Side-chain chemistry of a minibinder against a TilS substrate-binding domain

A surface that mixes small hydrophobic side chains with charged ones poses a double problem: a binder must cover the nonpolar patches without stranding a charge away from water or a partner. The site studied here, on a TilS substrate-binding domain-containing protein from Micrococcales incertae sedis, was of this kind. Structures and binding changes alike were computed by a model, not measured.

Target: MLDVGALADAPRALRTRALRSAATRAGSVPGALSAAHAEALDALVTRWHGQGPVHLPGPVLGSRECGRLVLRAVGAARTPSPGSDPAPHP

Starting binder, 79 residues: SKERLLRRGARELIERAQRKAKSPEHRERIARSVERTIDEDPEFREGMLASVERIAATDDPERKERIKALLVRVILAQQ

Computed backbone of the complex, before any changes:
């Protein structure tokens, strides 16, 4: 997990390195991470407006959760939606 | 000078990253890698300088530590 505030404070060149490293540590294939993948991850930090997870080769998902950037291998045990609303709905 | 600020700031961050090193050889690789990248990658050099300046300009100790922790993570990722 990466702190979004620290990522936002970092210059782009260093932020990009941190994001690529986090993806690789989570299981992404380093040679398959494109500039478009890095740009999509960066948008979770610099242009956040509630967008869904970024799909990375590996497969790995990058998401923003409560001020943290989280990178996870697909099929991780964690539940994506831990009960966001007690009201009856789908 | 900016060069002196960069070198001092980078050395302090290298020393912080070296606390996580697993061997003397790993410690040497951390230092050599950062120094090489500063010499060879202008965007990394400028980013490191800006980060060192931001750390010096920040009054909030928690924010300083968060910036430093991110930079250490970047340094270790170059291994």
């Amino acid at each position: 997990m990466l702190d979004v505030g620290a990522l936002a404070d970092a210059p782009r060149a260093l932020r990009t390195r941190a994001l690529r490293s986090a993806a690789t540590r989570a299981g992404s294939v380093p040679g398959a991470l494109s500039a478009a993948h890095a740009e999509a991850l960066d948008a979770l930090v610099t242009r956040w407006h509630g967008q869904g997870p970024v799909h990375l080769p590996g497969p790995v998902l990058g998401s923003r959760e409560c001020g943290r950037l989280v990178l996870r291998a697909v099929g991780a045990a964690r539940t994506p939606s831990p009960g966001s609303d007690p009201a009856p709905h789908p | 000078s900016k060069e002196r600020l960069l070198r001092r700031g980078a050395r302090e961050l290298i020393e912080r990253a070296q606390r996580k090193a697993k061997s003397p050889e790993h410690r040497e690789r951390i230092a050599r890698s950062v120094e090489r990248t500063i010499d060879e990658d202008p965007e990394f050099r400028e980013g490191m300088l800006a980060s060192v300046e931001r750390i010096a300009a920040t009054d909030d100790p928690e924010r300083k530590e968060r910036i430093k922790a991110l930079l250490v993570r970047v340094i270790l990722a170059q291994q």

On the target, Leu2, Ala6, Leu7, Ala10, Pro11, Leu14 and Ala18 offered nonpolar surface, while Asp3, Asp9 and Arg17 carried charge. The binder faced them mainly with its third and fourth helices. Each mutant carried two edits and was compared with the working design, the best binder up to that point. Throughout, the residues replaced belong to the binder, and those they touched belong to the target.

Mutant 1 had leucine in place of Ala31 and methionine in place of Val74. Ala31, in helix 2, had no steady target contact, while Val74, in helix 4, lay against Arg17 and Ala18. The complex was predicted to be much looser than with the working design. No reliable binding arrangement emerged. Methionine may have been too long for valine's space, or leucine may have disturbed the binder's fold.

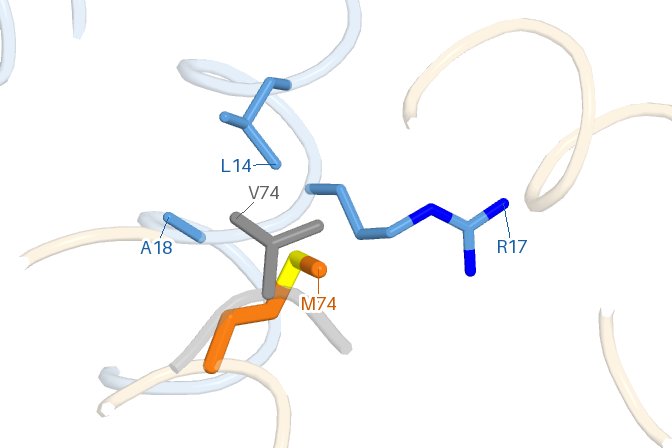
Methionine in place of Val74 near Leu14, Arg17 and Ala18, with the old side chain gray, the new one orange and target residues blue. Each close-up shows one of several predicted models, with close polar atoms joined by dashes; the text counts only contacts that most of the models share.

Mutant 2 had asparagine in place of Met48 and lysine in place of Arg63. Met48, in helix 3, grazed Leu14, and Arg63, in helix 4, formed a salt bridge with Asp9. With these edits, predicted binding went down sharply. The model could not place the binder with confidence. Lysine keeps the charge but lacks arginine's reach and forked hydrogen-bonding group, and asparagine removes hydrophobic bulk; either could have mattered.

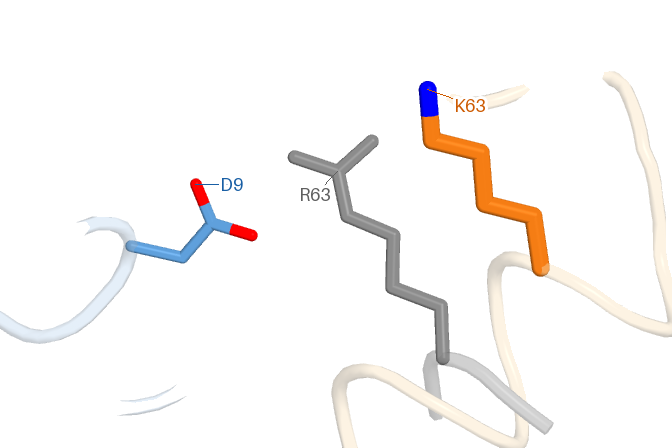
Lysine in place of Arg63, beside target Asp9.

Mutant 3 had valine in place of Ile14 and leucine in place of Arg54. The binder's Ile14, in helix 1, made no lasting target contact, whereas Arg54, in helix 3, paired with Asp9. The predicted outcome was a gain of affinity, and this became the working design. Leu54 packed against Asp9, and Val14 stayed off the interface. With Arg63 available to pair with that aspartate, a second arginine was perhaps less useful than nonpolar cover, though the two edits were not separated.

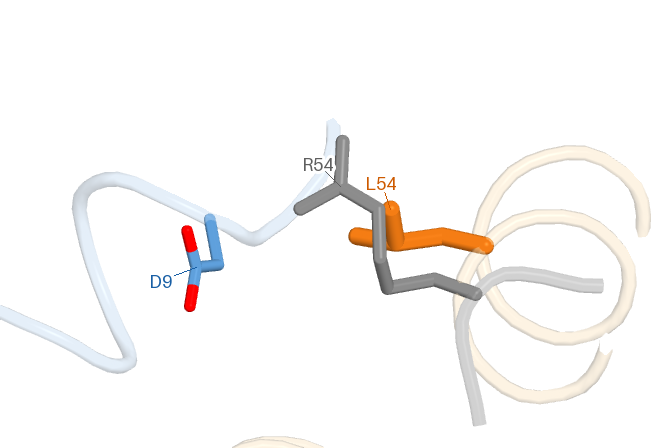
Leucine in place of Arg54, beside target Asp9.

Mutant 4 had alanine in place of Glu25 and valine in place of Leu70. Glu25, in helix 2, lay off the interface, and Leu70, in helix 4, rested on Ala6 and Leu7. The modelled complex was looser than with the working design. Val70 kept both partners and Ala25 gained none, so the contacts did not explain the loss. Valine, shorter and less suited to helices, may have fitted less well.

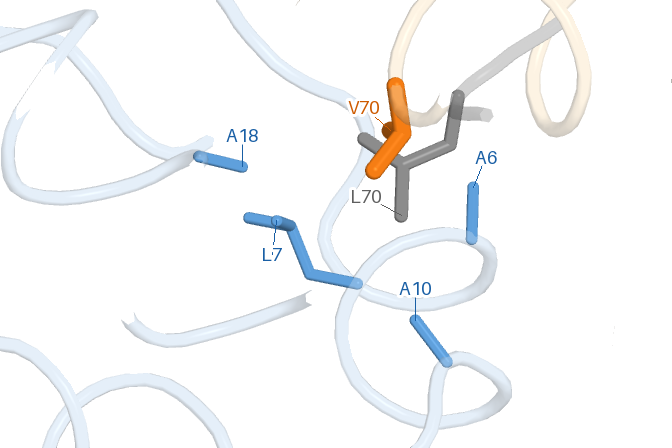
Valine in place of Leu70, near target Ala6, Leu7, Ala10 and Ala18.

Mutant 5 had isoleucine in place of Leu54 and leucine in place of Ala77. Leu54 packed on Asp9, while Ala77, late in helix 4, only brushed Ser21. Computed binding fell steeply. Ile54 lay against Pro11 instead of Asp9, and Leu77 reached Ser21 and Arg25. New contacts were thus no guarantee of improvement; the extra bulk at 77 or the altered branching at 54 may have shifted the binder.

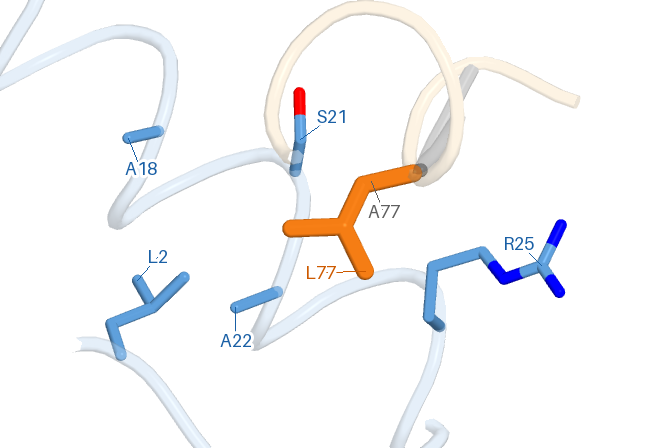
Leucine in place of Ala77 near target Ser21 and Arg25, with the old binder overlaid on the new pose.

Mutant 6 had alanine in place of Arg66 and methionine in place of Val74. Arg66, in helix 4, packed and formed a salt bridge with Asp3, and Val74 touched Leu14, Arg17 and Ala18. A large loss of affinity was predicted. No dependable pose was found. Methionine at 74 had now accompanied two such losses, which suggested a poor fit, although removing the salt bridge could also have hurt.

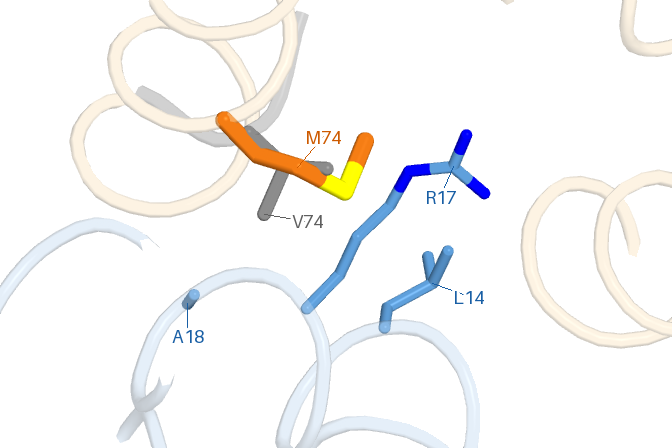
Methionine in place of Val74, near target Leu14, Arg17 and Ala18.

Mutant 7 had aspartate in place of Phe44 and histidine in place of Arg63. Phe44, in helix 3, covered Leu14 and Arg17, while Arg63 paired with Asp9. The complex was expected to be far looser than with the working design. Its geometry was uncertain. Aspartate cannot replace a ring's hydrophobic packing, and histidine is short and mostly uncharged, so both contacts probably suffered.

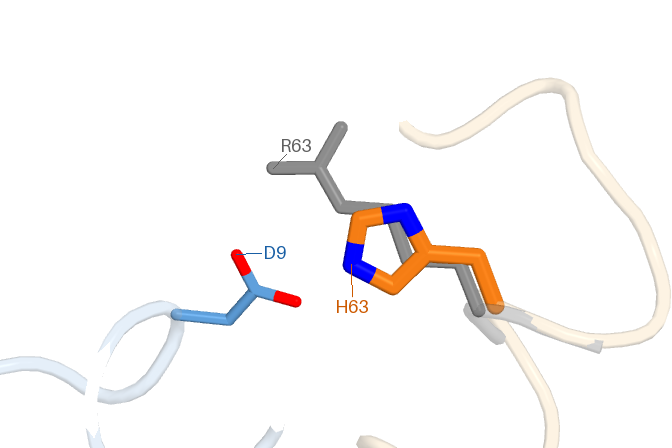
Histidine in place of Arg63 near target Asp9, with the mutant overlaid on the earlier pose.

Mutant 8 had leucine in place of both Ala50 and Ile67. Ala50, in helix 3, just reached Pro11, and Ile67, in helix 4, lay on Asp9. Predicted binding went up greatly, and this became the working design. Leu50 packed on Pro11, while Leu67 kept Asp9 and added Ala10. Together the leucines probably covered this target turn more completely, one by added length and the other by different branching; their separate shares were unknown.

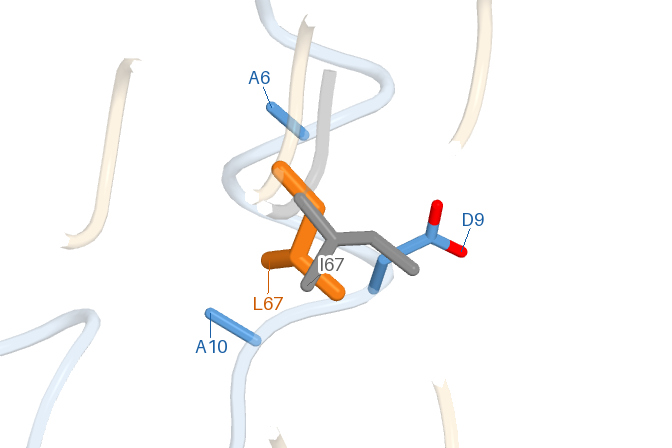
Leucine in place of Ile67, near target Ala6, Asp9 and Ala10.

Mutant 9 had phenylalanine in place of Leu50 and threonine in place of Ala77. Leu50 rested on Pro11, and Ala77 skimmed Ser21. The predicted result was a large loss of affinity. Phe50 still met Pro11 and Thr77 packed on Ser21, so no missing contact accounted for it. The rigid ring may have fitted poorly, or branched threonine may have strained helix 4.

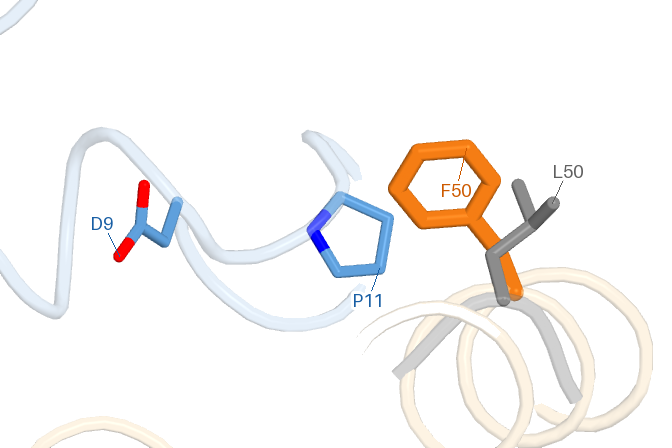
Phenylalanine in place of Leu50, near target Asp9 and Pro11.

Mutant 10 had serine in place of Thr37 and alanine in place of Lys68. Thr37, in helix 2, grazed Arg17, while Lys68, in helix 4, had no steady partner on the target. The modelled complex was about as tight as before, and the working design stayed unchanged. Neither new residue held a target contact, though the binder's Arg63 gained packing against Asp9. Both edited positions seemed peripheral.

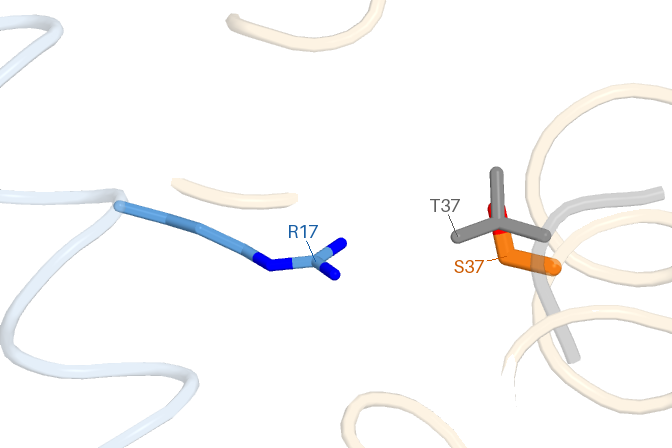
Serine in place of Thr37, near target Arg17.

Mutant 11 had alanine in place of Leu67 and phenylalanine in place of Leu76. Leu67 covered Asp9 and Ala10, whereas Leu76, also in helix 4, was off the interface. Computed binding dropped sharply. The binder had no well-defined placement. Alanine probably left a gap over the target turn, and the new ring may also have upset the binder's own packing.

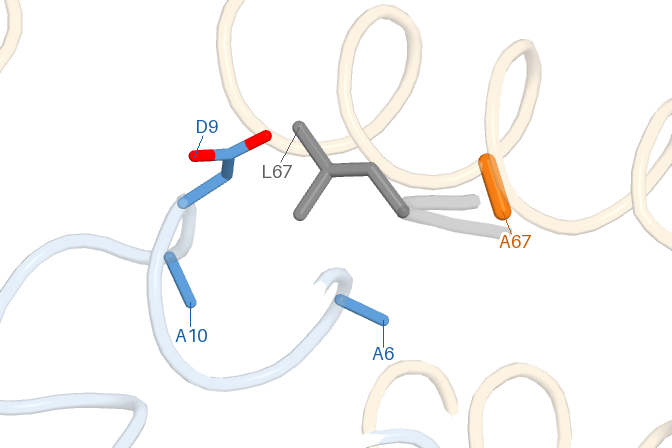
Alanine in place of Leu67, near target Ala6, Asp9 and Ala10.

Mutant 12 had arginine in place of Leu70 and glutamate in place of Arg73. Leu70 lay on Ala6 and Leu7, and Arg73, in helix 4, on Leu2. The prediction was a severe loss of affinity. No trustworthy pose resulted. A charge facing alanine and leucine would be costly to bury, and glutamate offers a shorter nonpolar stem than arginine for covering Leu2.

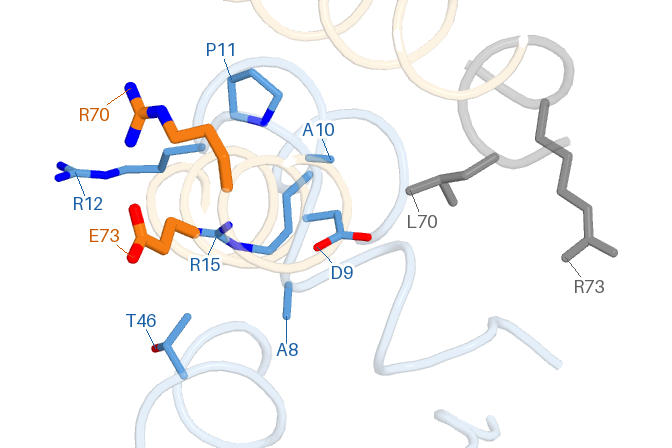
Arginine in place of Leu70 and glutamate in place of Arg73, overlaid on the earlier pose, with target Asp9, Pro11, Arg12 and Arg15.

Mutant 13 had asparagine in place of Asp41 and tyrosine in place of Arg66. Asp41, in a loop, formed a salt bridge with Arg17; Arg66 by now only brushed Asp3 and Ala6. The predicted complex was much looser than with the working design. The model settled on no convincing arrangement. Asparagine keeps aspartate's shape but not its charge, so the lost salt bridge was a plausible cause, as was tyrosine's bulk.

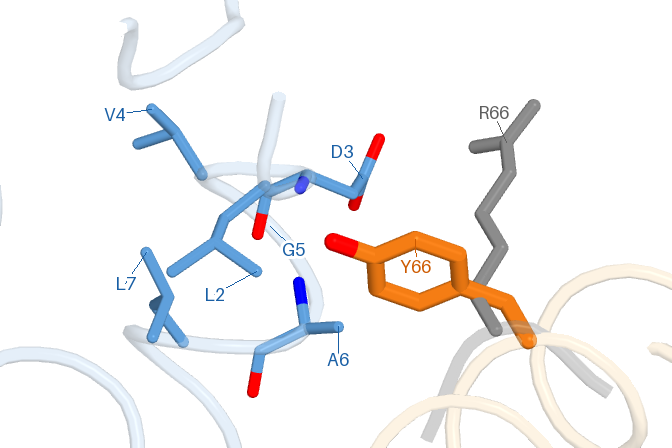
Tyrosine in place of Arg66 near target Asp3 and Ala6, overlaid on the earlier pose.

Mutant 14 had glutamate in place of Phe44 and phenylalanine in place of Met48. Phe44 packed on Leu14 and Arg17, and Met48 lightly touched Leu14. Expected binding went far down. The pose was unreliable. As in mutant 7, an acid at 44 might have paired with Arg17, but it probably left Leu14 poorly covered, and a ring one turn away brought no rescue.

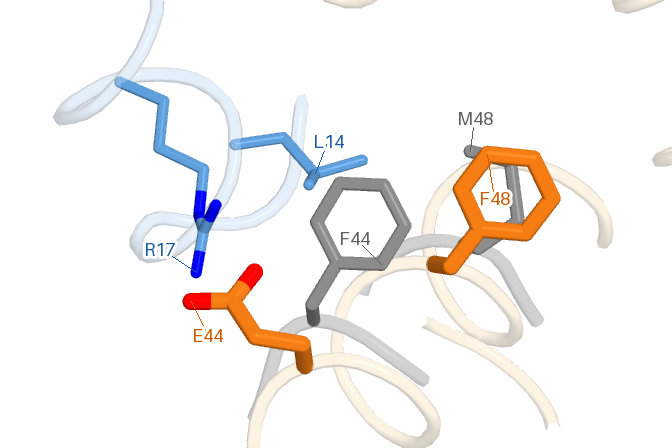
Glutamate in place of Phe44 and phenylalanine in place of Met48 near target Leu14 and Arg17, overlaid on the earlier pose.

Mutant 15 had tyrosine in place of Leu70 and proline in place of Ala77. The old residues sat on Ala6 and Leu7, and at the edge of Ser21, respectively. The computed outcome was a large loss of affinity. No firm placement emerged. Tyrosine may have crowded the patch, while proline, lacking a backbone amide hydrogen, could have distorted the end of helix 4.

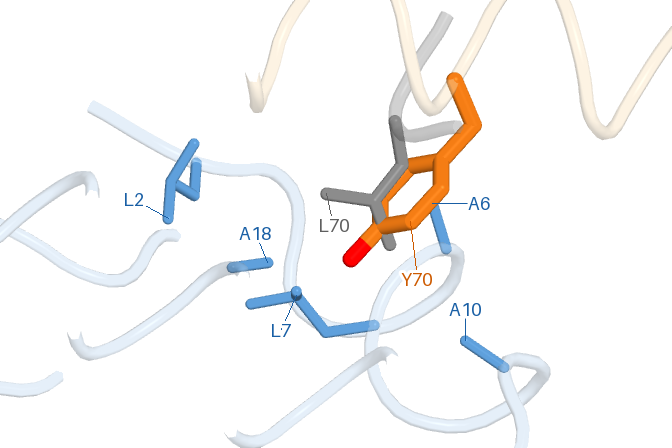
Tyrosine in place of Leu70, near target Leu2, Ala6, Leu7 and Ala18.

Mutant 16 had tyrosine in place of Leu70 and valine in place of Ala77, giving up the same packing on Ala6 and Leu7 and light touch on Ser21. The complex was predicted to be far looser than with the working design. Its arrangement was again uncertain. Proline was therefore not needed for such a loss, which cast suspicion on tyrosine without clearing valine.

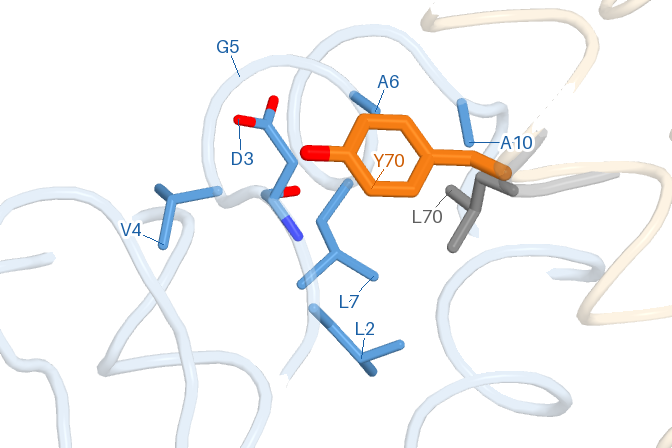
Tyrosine in place of Leu70 near target Ala6 and Leu7, overlaid on the earlier pose.

Mutant 17 had phenylalanine in place of Leu70, which packed on Ala6 and Leu7, and serine in place of Ala77, which grazed Ser21. Modelled binding fell heavily. Ser77 touched as lightly as alanine had, while Phe70 added Ala10, Leu14 and Ala18 to its partners. However, the binder's Leu67 lost Asp9, and its Val74 lost Arg17 and Ala18. The ring probably won its contacts by prying its neighbors off the target.

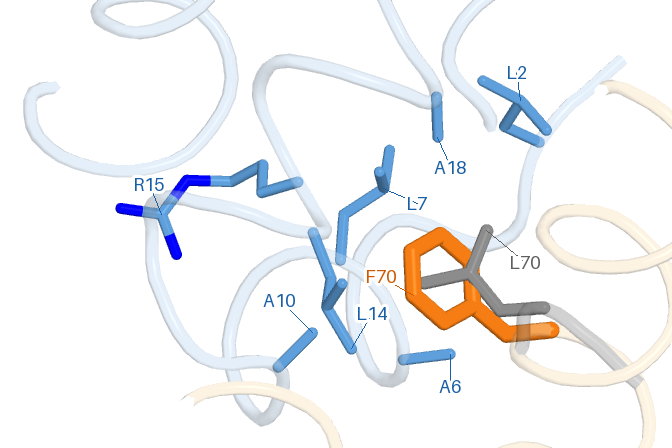
Phenylalanine in place of Leu70, among target Ala6, Leu7, Ala10, Leu14 and Ala18.

Mutant 18 had phenylalanine in place of Leu71 and lysine in place of Ala77. These helix 4 residues had only slight contact with Leu14 and Ser21, respectively. A large loss of affinity was predicted. The binder could not be positioned reliably. Lysine may have been repelled by the target's nearby Arg25, or the ring may have crowded the interface.

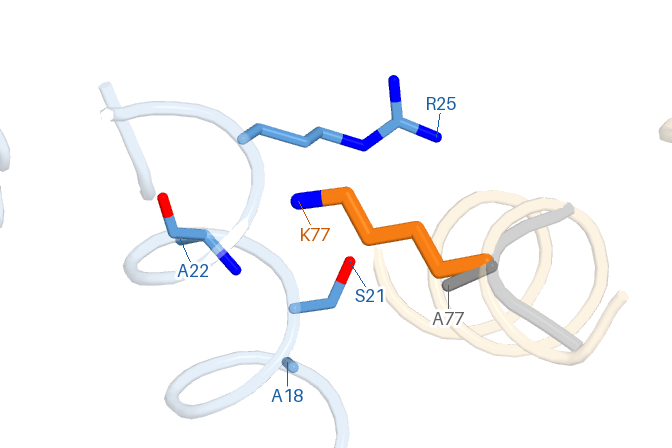
Lysine in place of Ala77 near target Ser21 and Arg25, overlaid on the earlier pose.

Mutant 19 had methionine in place of Gly47 and tyrosine in place of Arg63. Gly47, in helix 3, just met Pro11 and Leu14, and Arg63 paired with Asp9. The expected complex was much looser than with the working design. No credible pose was obtained. Tyrosine cannot form the salt bridge, and glycine may have marked an approach too close for a long side chain.

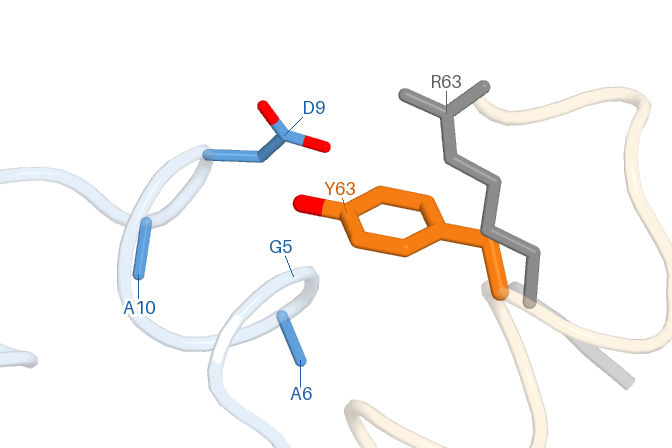
Tyrosine in place of Arg63, near target Ala6, Asp9 and Ala10.

The best design overall was mutant 8, carrying Val14 and Leu54 from mutant 3 together with Leu50 and Leu67. Its interface was modelled with confidence, and it was predicted to bind far better than the starting binder.

Final binder: SKERLLRRGARELVERAQRKAKSPEHRERIARSVERTIDEDPEFREGMLLSVELIAATDDPERKERLKALLVRVILAQQ

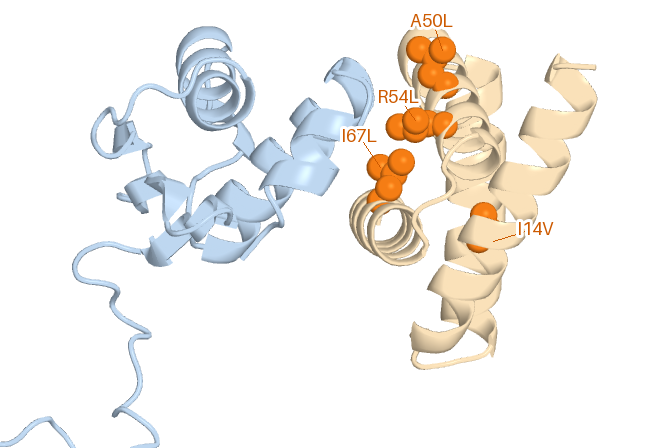
The final complex, with the target pale blue, the binder pale orange and side chains that differ from the start as orange spheres.

The predictions favored a closely fitted hydrophobic surface flanked by charge pairs. Binder leucines at 50, 54 and 67 covered the target's Asp9, Ala10 and Pro11, and Leu70 covered Ala6 and Leu7. Compact Val74 sat on Arg17 and Ala18, aromatic Phe44 on Leu14 and Arg17, and Arg73 on Leu2. The binder's Arg63 countered Asp9, while its Asp41 and Gln78 held Arg17 by a salt bridge and a hydrogen bond.

Because edits came in pairs, the warnings for single positions remain inferences. The predictions argued against acids at 44, methionine at 74, shortening Leu67, replacing Arg63 or Ala77, and removing the charge at 41. At 70, smaller, aromatic and charged replacements all accompanied losses. Where the binder faced the target's nonpolar patches, the predictions favored side chains that filled the space without displacing their neighbors.